The surface covered by this nanobody is a mostly helical patch on the ATP synthase epsilon chain of Acidobacterium capsulatum, where aromatic and aliphatic side chains lie among charged ones. Every structure here was a model, and each gain, loss or retention of binding was computed rather than measured.

Target sequence: MAEKKQIQVRLVTPDRILLDVMADAVEVPSKAGYFEAIHGHAPVLAQLWPGEVKVHGATGEGAGQRFLVARGFAEVLPERVTILAEVATTPDKVNHTAAEGLKQHGEELWQQAGDDASKYDAALESIAEAEMLLGSHAQHE

Starting nanobody, numbered sequentially along the chain: EVQLVESGGGLVQAGGSLRLSCVASGITIRNDLMAWYRQPPGNERDWVATIYKRRTNYADSVKGRFTVSRDNAKNTLYLQMNSLEPEDTATYYCWDRKNKIWGQGTLVTVSS

Computed backbone of the complex, before any changes:
């Protein structure tokens, strides 16, 4: 009877490490949708989508905190997940004025996009990030 | 198999209305960015409208006359076309960004 091993979960921004724990599982918001990584997961490199990193069964610093991430990658290895994010914050630290500005920017790109696929991609990501940040208070309604 | 199938095209007199449907199979289009394009005879394909969740965007030539909508339960995208003009004559295509697929098109002919 083998014990279920934990996986190391690291959340890193350009400035610092925000999370470094051992956990039973981590759910990662990716462009292809949320996925869950546990110990022994096959290697994956996934592009992040704006969303919440959900860490389960963690002990140590950062356990139980909610981290909202955007713009980056998750590197999954059998023993470790490293989430490299340009944006990482907690719901209580969201700057709502900046998030509203980001929403306006995304909406402007949306209106300008026409048939330009790259502008739609930029608009959708900006809007998704803004909605994640603004909805962190209201998503439970 | 992943497919988008348009329907609802036909011949209509100027000033008339048509409603186009785009039924998706093999994928769920809930929360996808979807678009309508049209290709007038002998011309390039032109963008008409885009929808993502509750956000819409329209080409200037159709603003106020066309409405894009989606029914998630039926996995179907719609284009309601009102006050049709002869310049609206085209083959209309739906497009799904996530899967990068097009439908086969439905022909709309607006007679003067």
């Amino acid at each position: 009877m083998a014990e279920k091993k934990q996986i190391q979960v690291r959340l890193v921004t350009p400035d610092r490490i925000l999370l470094d724990v051992m956990a039973d599982a981590v759910e990662v918001p990716s462009k292809a949708g949320y996925f869950e990584a546990i110990h022994g997961h096959a290697p994956v490199l996934a592009q992040l989508w704006p969303g919440e990193v959900k860490v389960h069964g963690a002990t140590g610093e950062g356990a139980g905190q909610r981290f909202l991430v955007a713009r980056g990658f998750a590197e999954v290895l059998p023993e470790r997940v490293t989430i490299l994010a340009e944006v990482a914050t907690t719901p209580d630290k969201v700057n709502h004025t900046a998030a509203e500005g980001l929403k306006q920017h995304g909406e402007e790109l949306w209106q300008q996009a026409g048939d330009d696929a790259s502008k739609y991609d930029a608009a959708l990501e900006s809007i998704a990030e803004a909605e994640m940040l603004l909805g962190s208070h209201a998503q439970h309604e | 198999e992943v497919q988008l199938v348009e329907s609802g095209g036909g011949l209509v007199q100027a000033g008339g209305s048509l409603r186009l449907s785009c039924v998706a199979s093999g994928i769920t289009i809930r929360n996808d960015l979807m678009a309508w394009y049209r290709q007038p005879p002998g011309n390039e394909r032109d963008w008409v409208a885009t929808i993502y969740k509750r956000r819409t965007n329209y080409a200037d030539s159709v603003k106020g006359r066309f409405t894009v909508s989606r029914d998630n339960a039926k996995n179907t995208l719609y284009l309601q076309m009102n006050s049709l003009e002869p310049e609206d004559t085209a083959t209309y295509y739906c497009w799904d960004r996530k899967n990068k697929i097009w439908g086969q098109g439905t022909l709309v002919t607006v007679s003067s």

The patch centred on the target's W110, Y120, L124 and I127, with K103, E107 and E131 to one side and D121 and the G114/D115 loop elsewhere on the rim. The nanobody met it mainly through CDR2, joined by L33 in CDR1, R97 in CDR3 and the framework residues Y37 and W47. Each mutant was made from, and compared with, the best design so far, called the template.

## Mutant 1: positions 52 and 57

Combining Y52->F and N57->Y in CDR2 gave a much poorer predicted binder. Y52 had rested against the target's W110 and L124, while N57 had hydrogen-bonded to Y120 and the backbone of W110. The mutant could not be placed reliably. Replacing a small, doubly bonded amide with a ring may have been the problem, but the two mutations could not be separated.

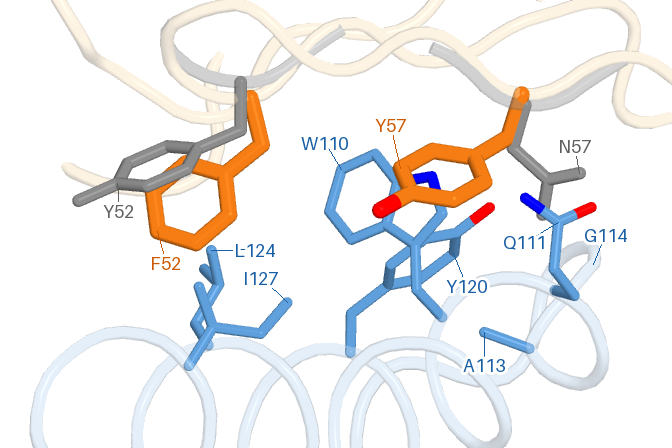
Y52->F and N57->Y laid onto the template's pose near W110, Y120 and L124, with old side chains gray, new ones orange and target residues blue. Dashes in these pictures mark polar contacts in a single prediction; some don't hold up in repeat predictions, and the text doesn't count them.

## Mutant 2: positions 52 and 55

Y52->L together with R55->G was predicted to diminish binding. R55 had formed salt bridges with the target's E107 and E131 and lain against W110 and I127, though it also came close to the positively charged K103. Glycine could supply none of those contacts, and leucine offered less surface than tyrosine. No dependable pose emerged, and either loss could have contributed.

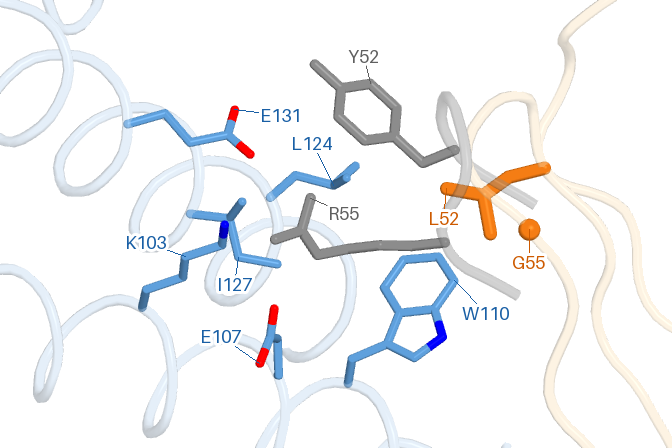
Y52->L and R55->G, with the target's E107, W110, L124, I127 and E131.

## Mutant 3: position 55

With R55->Q alone, predicted affinity was lower. Glutamine removed the like-charge pairing with the target's K103, but also the means to form both salt bridges. The binding pose was uncertain, so I could only infer that a shorter, neutral side chain did not make up for arginine's charge and reach.

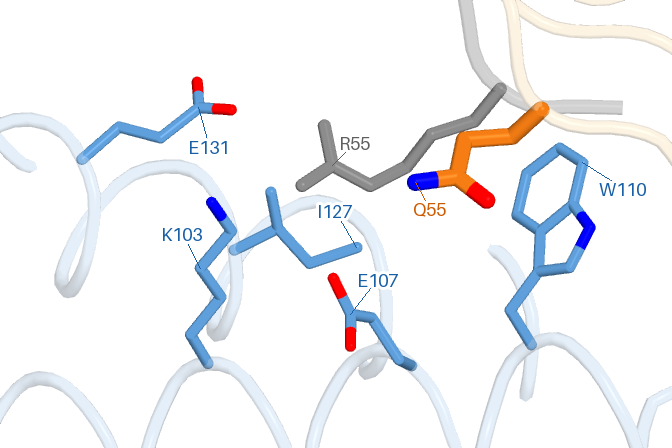
R55->Q among the target's K103, E107, W110, I127 and E131.

## Mutant 4: position 50

T50->Y, in CDR2, was predicted to be very harmful. The threonine had sat against the target's W110 and Y120 and hydrogen-bonded to the latter. The mutant found no convincing pose, perhaps because a broad, rigid ring could not fit beside those two aromatics.

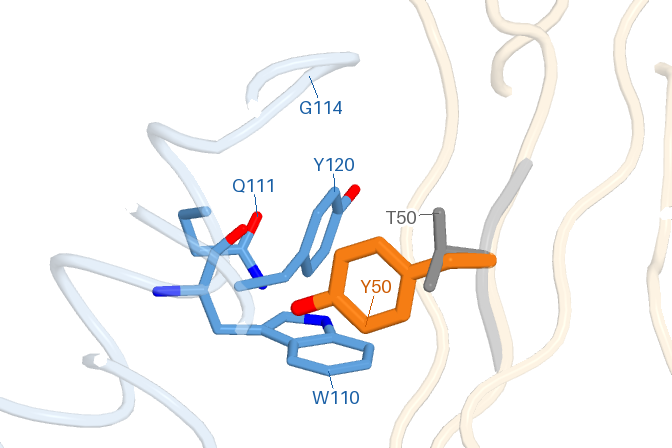
T50->Y laid onto the template's pose, beside the target's W110, G114 and Y120.

## Mutant 5: position 52

Y52->W was predicted to boost binding. Tryptophan kept the tyrosine's contacts with the target's W110 and L124 and extended to I127. Its larger ring probably covered more of this nonpolar stretch of helix. The mutant became the template.

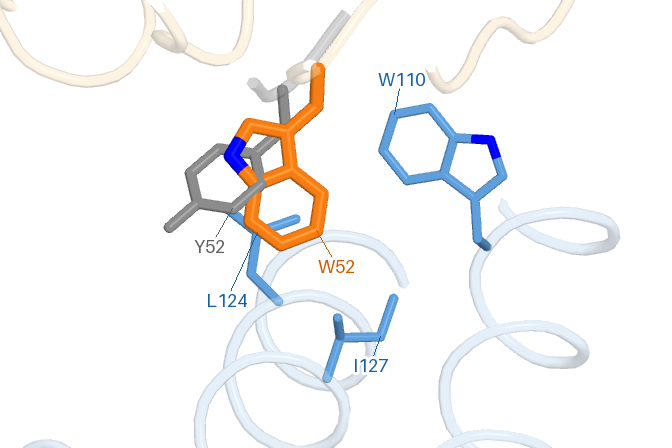
Y52->W with the target's W110, L124 and I127.

## Mutant 6: position 33

The L33->W mutant, altered in CDR1, was expected to be a far weaker binder. In the template, leucine touched the target's W110, Y120 and L124, whereas tryptophan touched only Y120. The larger side chain thus reached less of the target, which suggested that it could not settle where leucine had fitted.

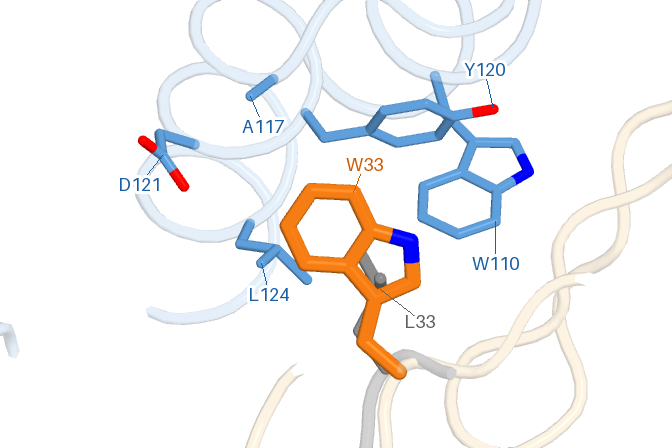
L33->W near the target's W110, Y120 and L124.

## Mutant 7: position 97

R97->I, in CDR3, was predicted to be harmless, though no improvement. The arginine's salt bridge with the target's D121 disappeared, and isoleucine made no lasting contact. The bridge apparently contributed little, as is common where water competes for charged groups. The template kept R97.

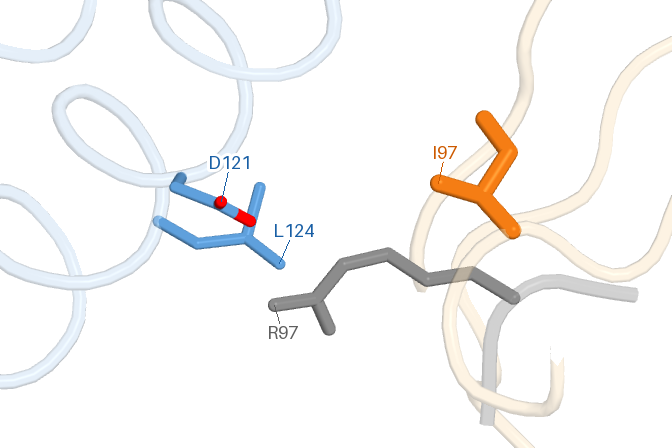
R97->I near the target's D121 and L124.

## Mutant 8: position 55

R55->Y produced a better predicted binder. Like arginine, tyrosine lay against the target's E107, W110 and I127, but it engaged E107 and E131 through hydrogen bonds instead of salt bridges. Position 55 no longer put a positive charge beside K103, although the nanobody's R54 now did. A ring with a polar tip seemed well suited to the border between nonpolar and acidic surface, offering a flat face that glutamine lacked. Y55 was carried forward alongside W52.

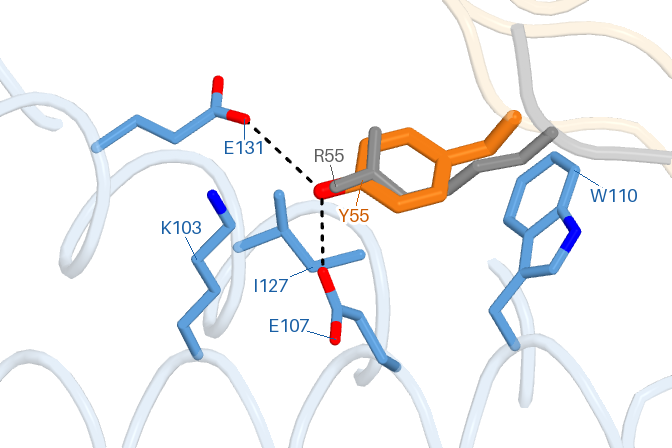
R55->Y with the target's K103, E107, W110, I127 and E131.

## Mutant 9: positions 50 and 51

Predicted affinity was higher with the CDR2 pair T50->M and I51->V. Methionine still leaned on the target's Y120, but lacked threonine's hydrogen bond to it and its contact with W110. Position 51 only grazed W110 with either side chain, and the nanobody's R97 picked up a contact with the target's A117. These contacts did not readily explain the gain or show which mutation supplied it. Both entered the template.

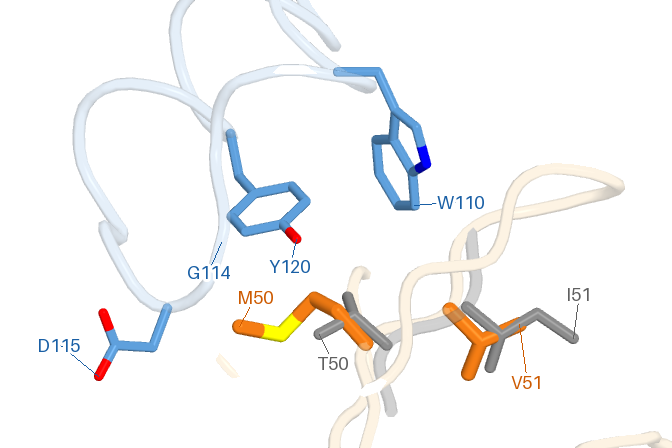
T50->M and I51->V near the target's W110, G114, D115 and Y120.

## Mutant 10: position 50

M50->L was predicted to be harmful. Both side chains touched the target's Y120, so the contacts gave no explanation. Methionine's unbranched, flexible chain may simply have fitted the space better than leucine's forked one.

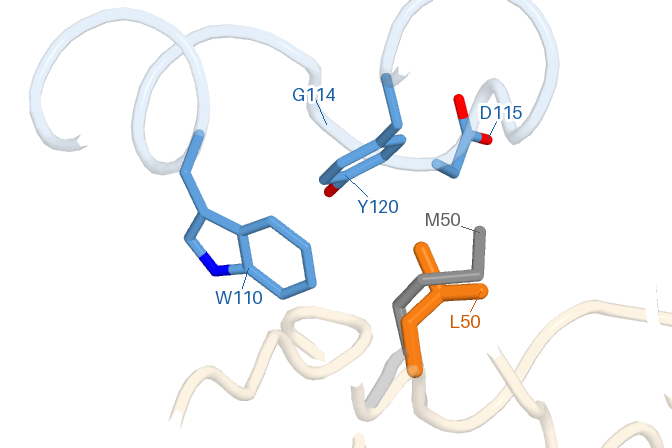
M50->L beside the target's W110 and Y120.

## Mutant 11: position 50

The reversion M50->T, with V51 retained, was expected to be a weaker binder. Threonine touched the target's Y120 and regained W110, but its earlier hydrogen bond did not return, and the nanobody's R97 lost touch with A117. This comparison isolated methionine as the preferred residue in this template, while leaving the value of V51 unknown.

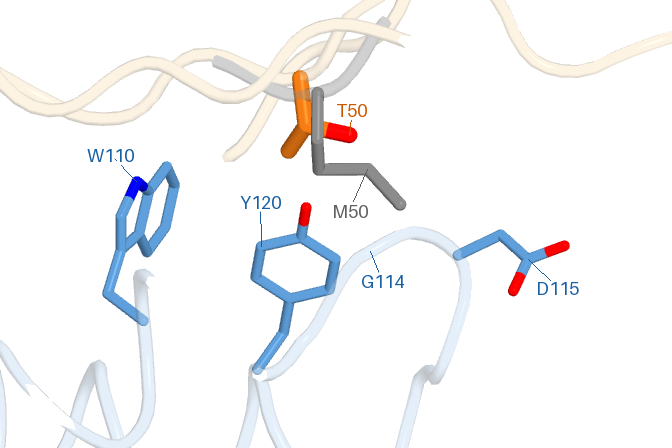
M50->T near the target's W110, G114 and Y120.

## Mutant 12: position 57

N57->F was predicted to diminish binding sharply. Asparagine had nestled against the target's W110 and Y120, hydrogen-bonding to the backbone of the first and to the second as well. Phenylalanine could make neither bond and needed more room, and the mutant had no reliable pose. This suggested that N57->Y could have accounted for much of the loss in mutant 1.

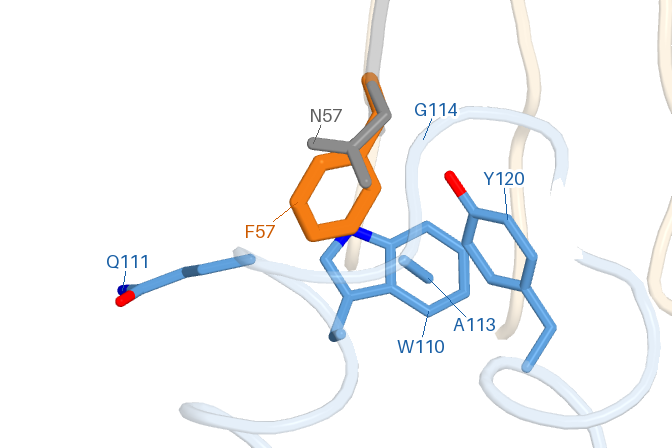
N57->F laid onto the template's pose, near the target's W110, Q111 and Y120.

## Mutant 13: positions 55 and 97

With Y55->Q and R97->V together, predicted affinity was far lower. Y55 had hydrogen-bonded to the target's E107 and covered W110 and I127, while R97 had touched A117 and paired with D121. The model could not settle on an arrangement for the mutant. Given the earlier results with glutamine at 55 and isoleucine at 97, I suspected the lost ring most, though this pair could not prove it.

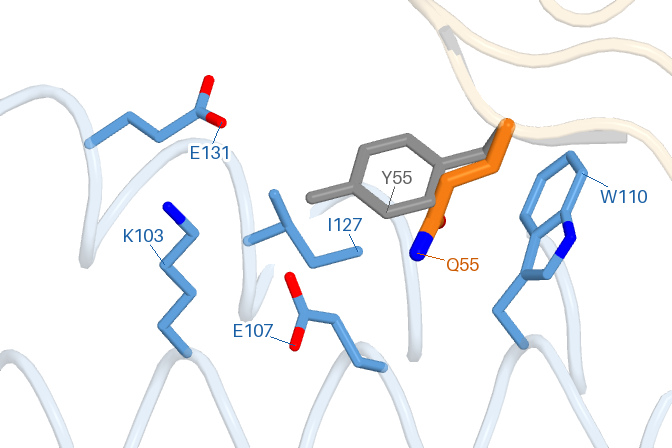
Y55->Q laid onto the template's pose, with the target's E107, W110, I127 and E131.

## Mutant 14: positions 52 and 57

W52->L combined with N57->G made a much poorer predicted binder. The pair removed both the ring spanning the target's W110, L124 and I127 and the amide linking W110 to Y120. No trustworthy pose was found. Losing two central side chains plausibly left too little to hold CDR2 in place, but their shares were unresolved.

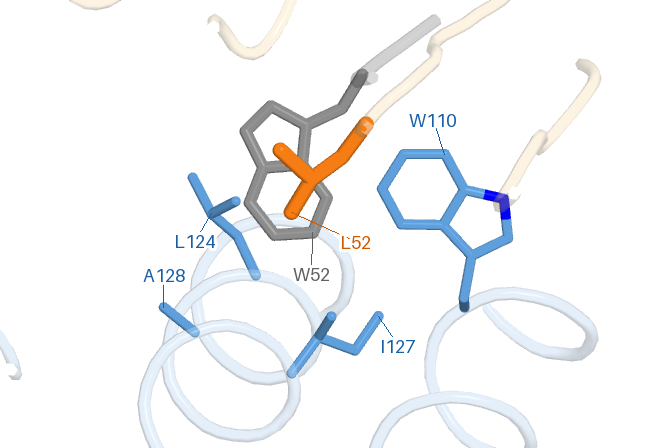
W52->L with the target's W110, L124, I127 and A128.

## Mutant 15: position 56

T56->V, in CDR2, left predicted affinity about the same. T56 had made a backbone hydrogen bond to the target's W110. Valine only brushed that residue, while the nanobody's N57 gained a further hydrogen bond to it. That exchange may have balanced out, and the threonine hydroxyl seemed dispensable. The template retained T56.

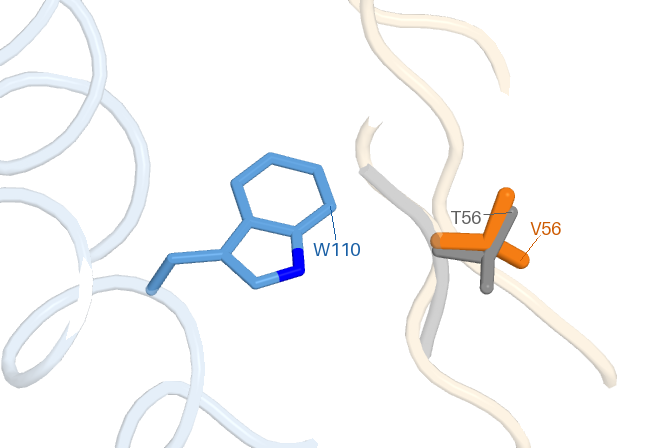
T56->V beside the target's W110.

## Mutant 16: positions 33 and 97

The mutant carrying L33->I and R97->N was expected to be a weaker binder. Isoleucine kept leucine's contacts with the target's W110, Y120 and L124. Asparagine reduced the D121 salt bridge to a hydrogen bond and no longer reached A117. Elsewhere in the nanobody, M50 gained packing against W110 and N57 lost it. The centre of the interface may have shifted unfavorably, but neither mutation could be singled out.

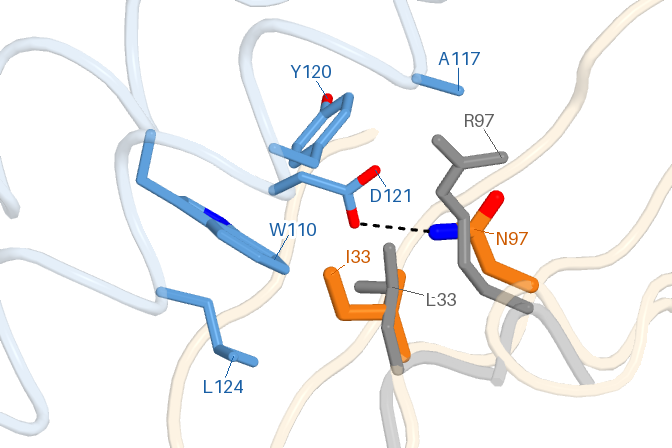
L33->I and R97->N with the target's W110, A117, Y120, D121 and L124.

## Mutant 17: position 54

R54->D, a charge reversal in CDR2, was predicted to be harmless but brought no gain. Arginine had formed a salt bridge with the target's E131 while sitting close to K103, and aspartate held no consistent contact. Attraction and repulsion may have roughly cancelled, so losing both mattered little. R54 stayed in the template.

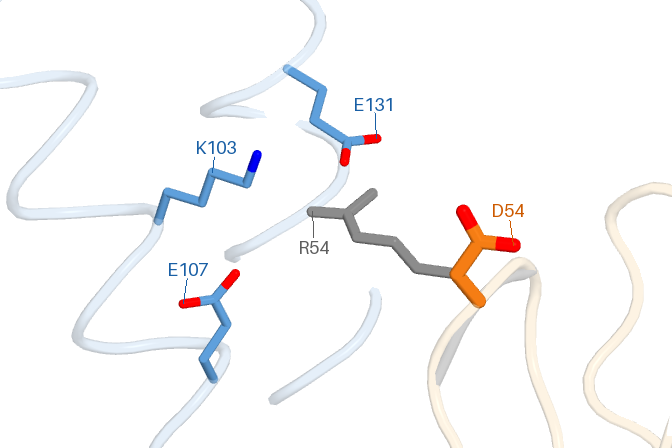
R54->D near the target's K103, E107 and E131.

## The resulting design

The best design overall was mutant 9, carrying T50->M, I51->V, Y52->W and R55->Y. It was expected to be a much stronger binder than the starting nanobody, although its modelled interface was only moderately confident.

Final sequence: EVQLVESGGGLVQAGGSLRLSCVASGITIRNDLMAWYRQPPGNERDWVAMVWKRYTNYADSVKGRFTVSRDNAKNTLYLQMNSLEPEDTATYYCWDRKNKIWGQGTLVTVSS

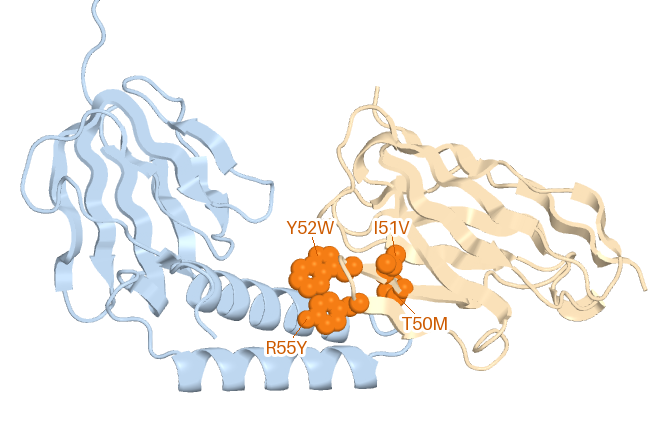
The final complex, with the target pale blue, the nanobody pale orange and the side chains that differ from the start as orange spheres.

The predictions favored a binder that covered the target's W110, Y120, L124 and I127 with closely fitted side chains, mostly from CDR2. They favored a large aromatic at nanobody position 52, with tryptophan spanning W110, L124 and I127, and a polar-tipped ring at 55, with tyrosine reaching E107. Position 57 did best as asparagine, a small side chain able to hydrogen-bond to both W110 and Y120. Against Y120, the preferred residues were flexible methionine at 50 and medium-sized leucine at 33.

The periphery looked more forgiving, since the salt bridge from either 54 or 97, or the hydroxyl at 56, could be given up singly with little predicted change. The predictions argued against bulky rings at 33, 50 and 57, leucine or threonine in place of M50, glutamine at 55, and paired mutations that shrank 52 along with 55 or 57.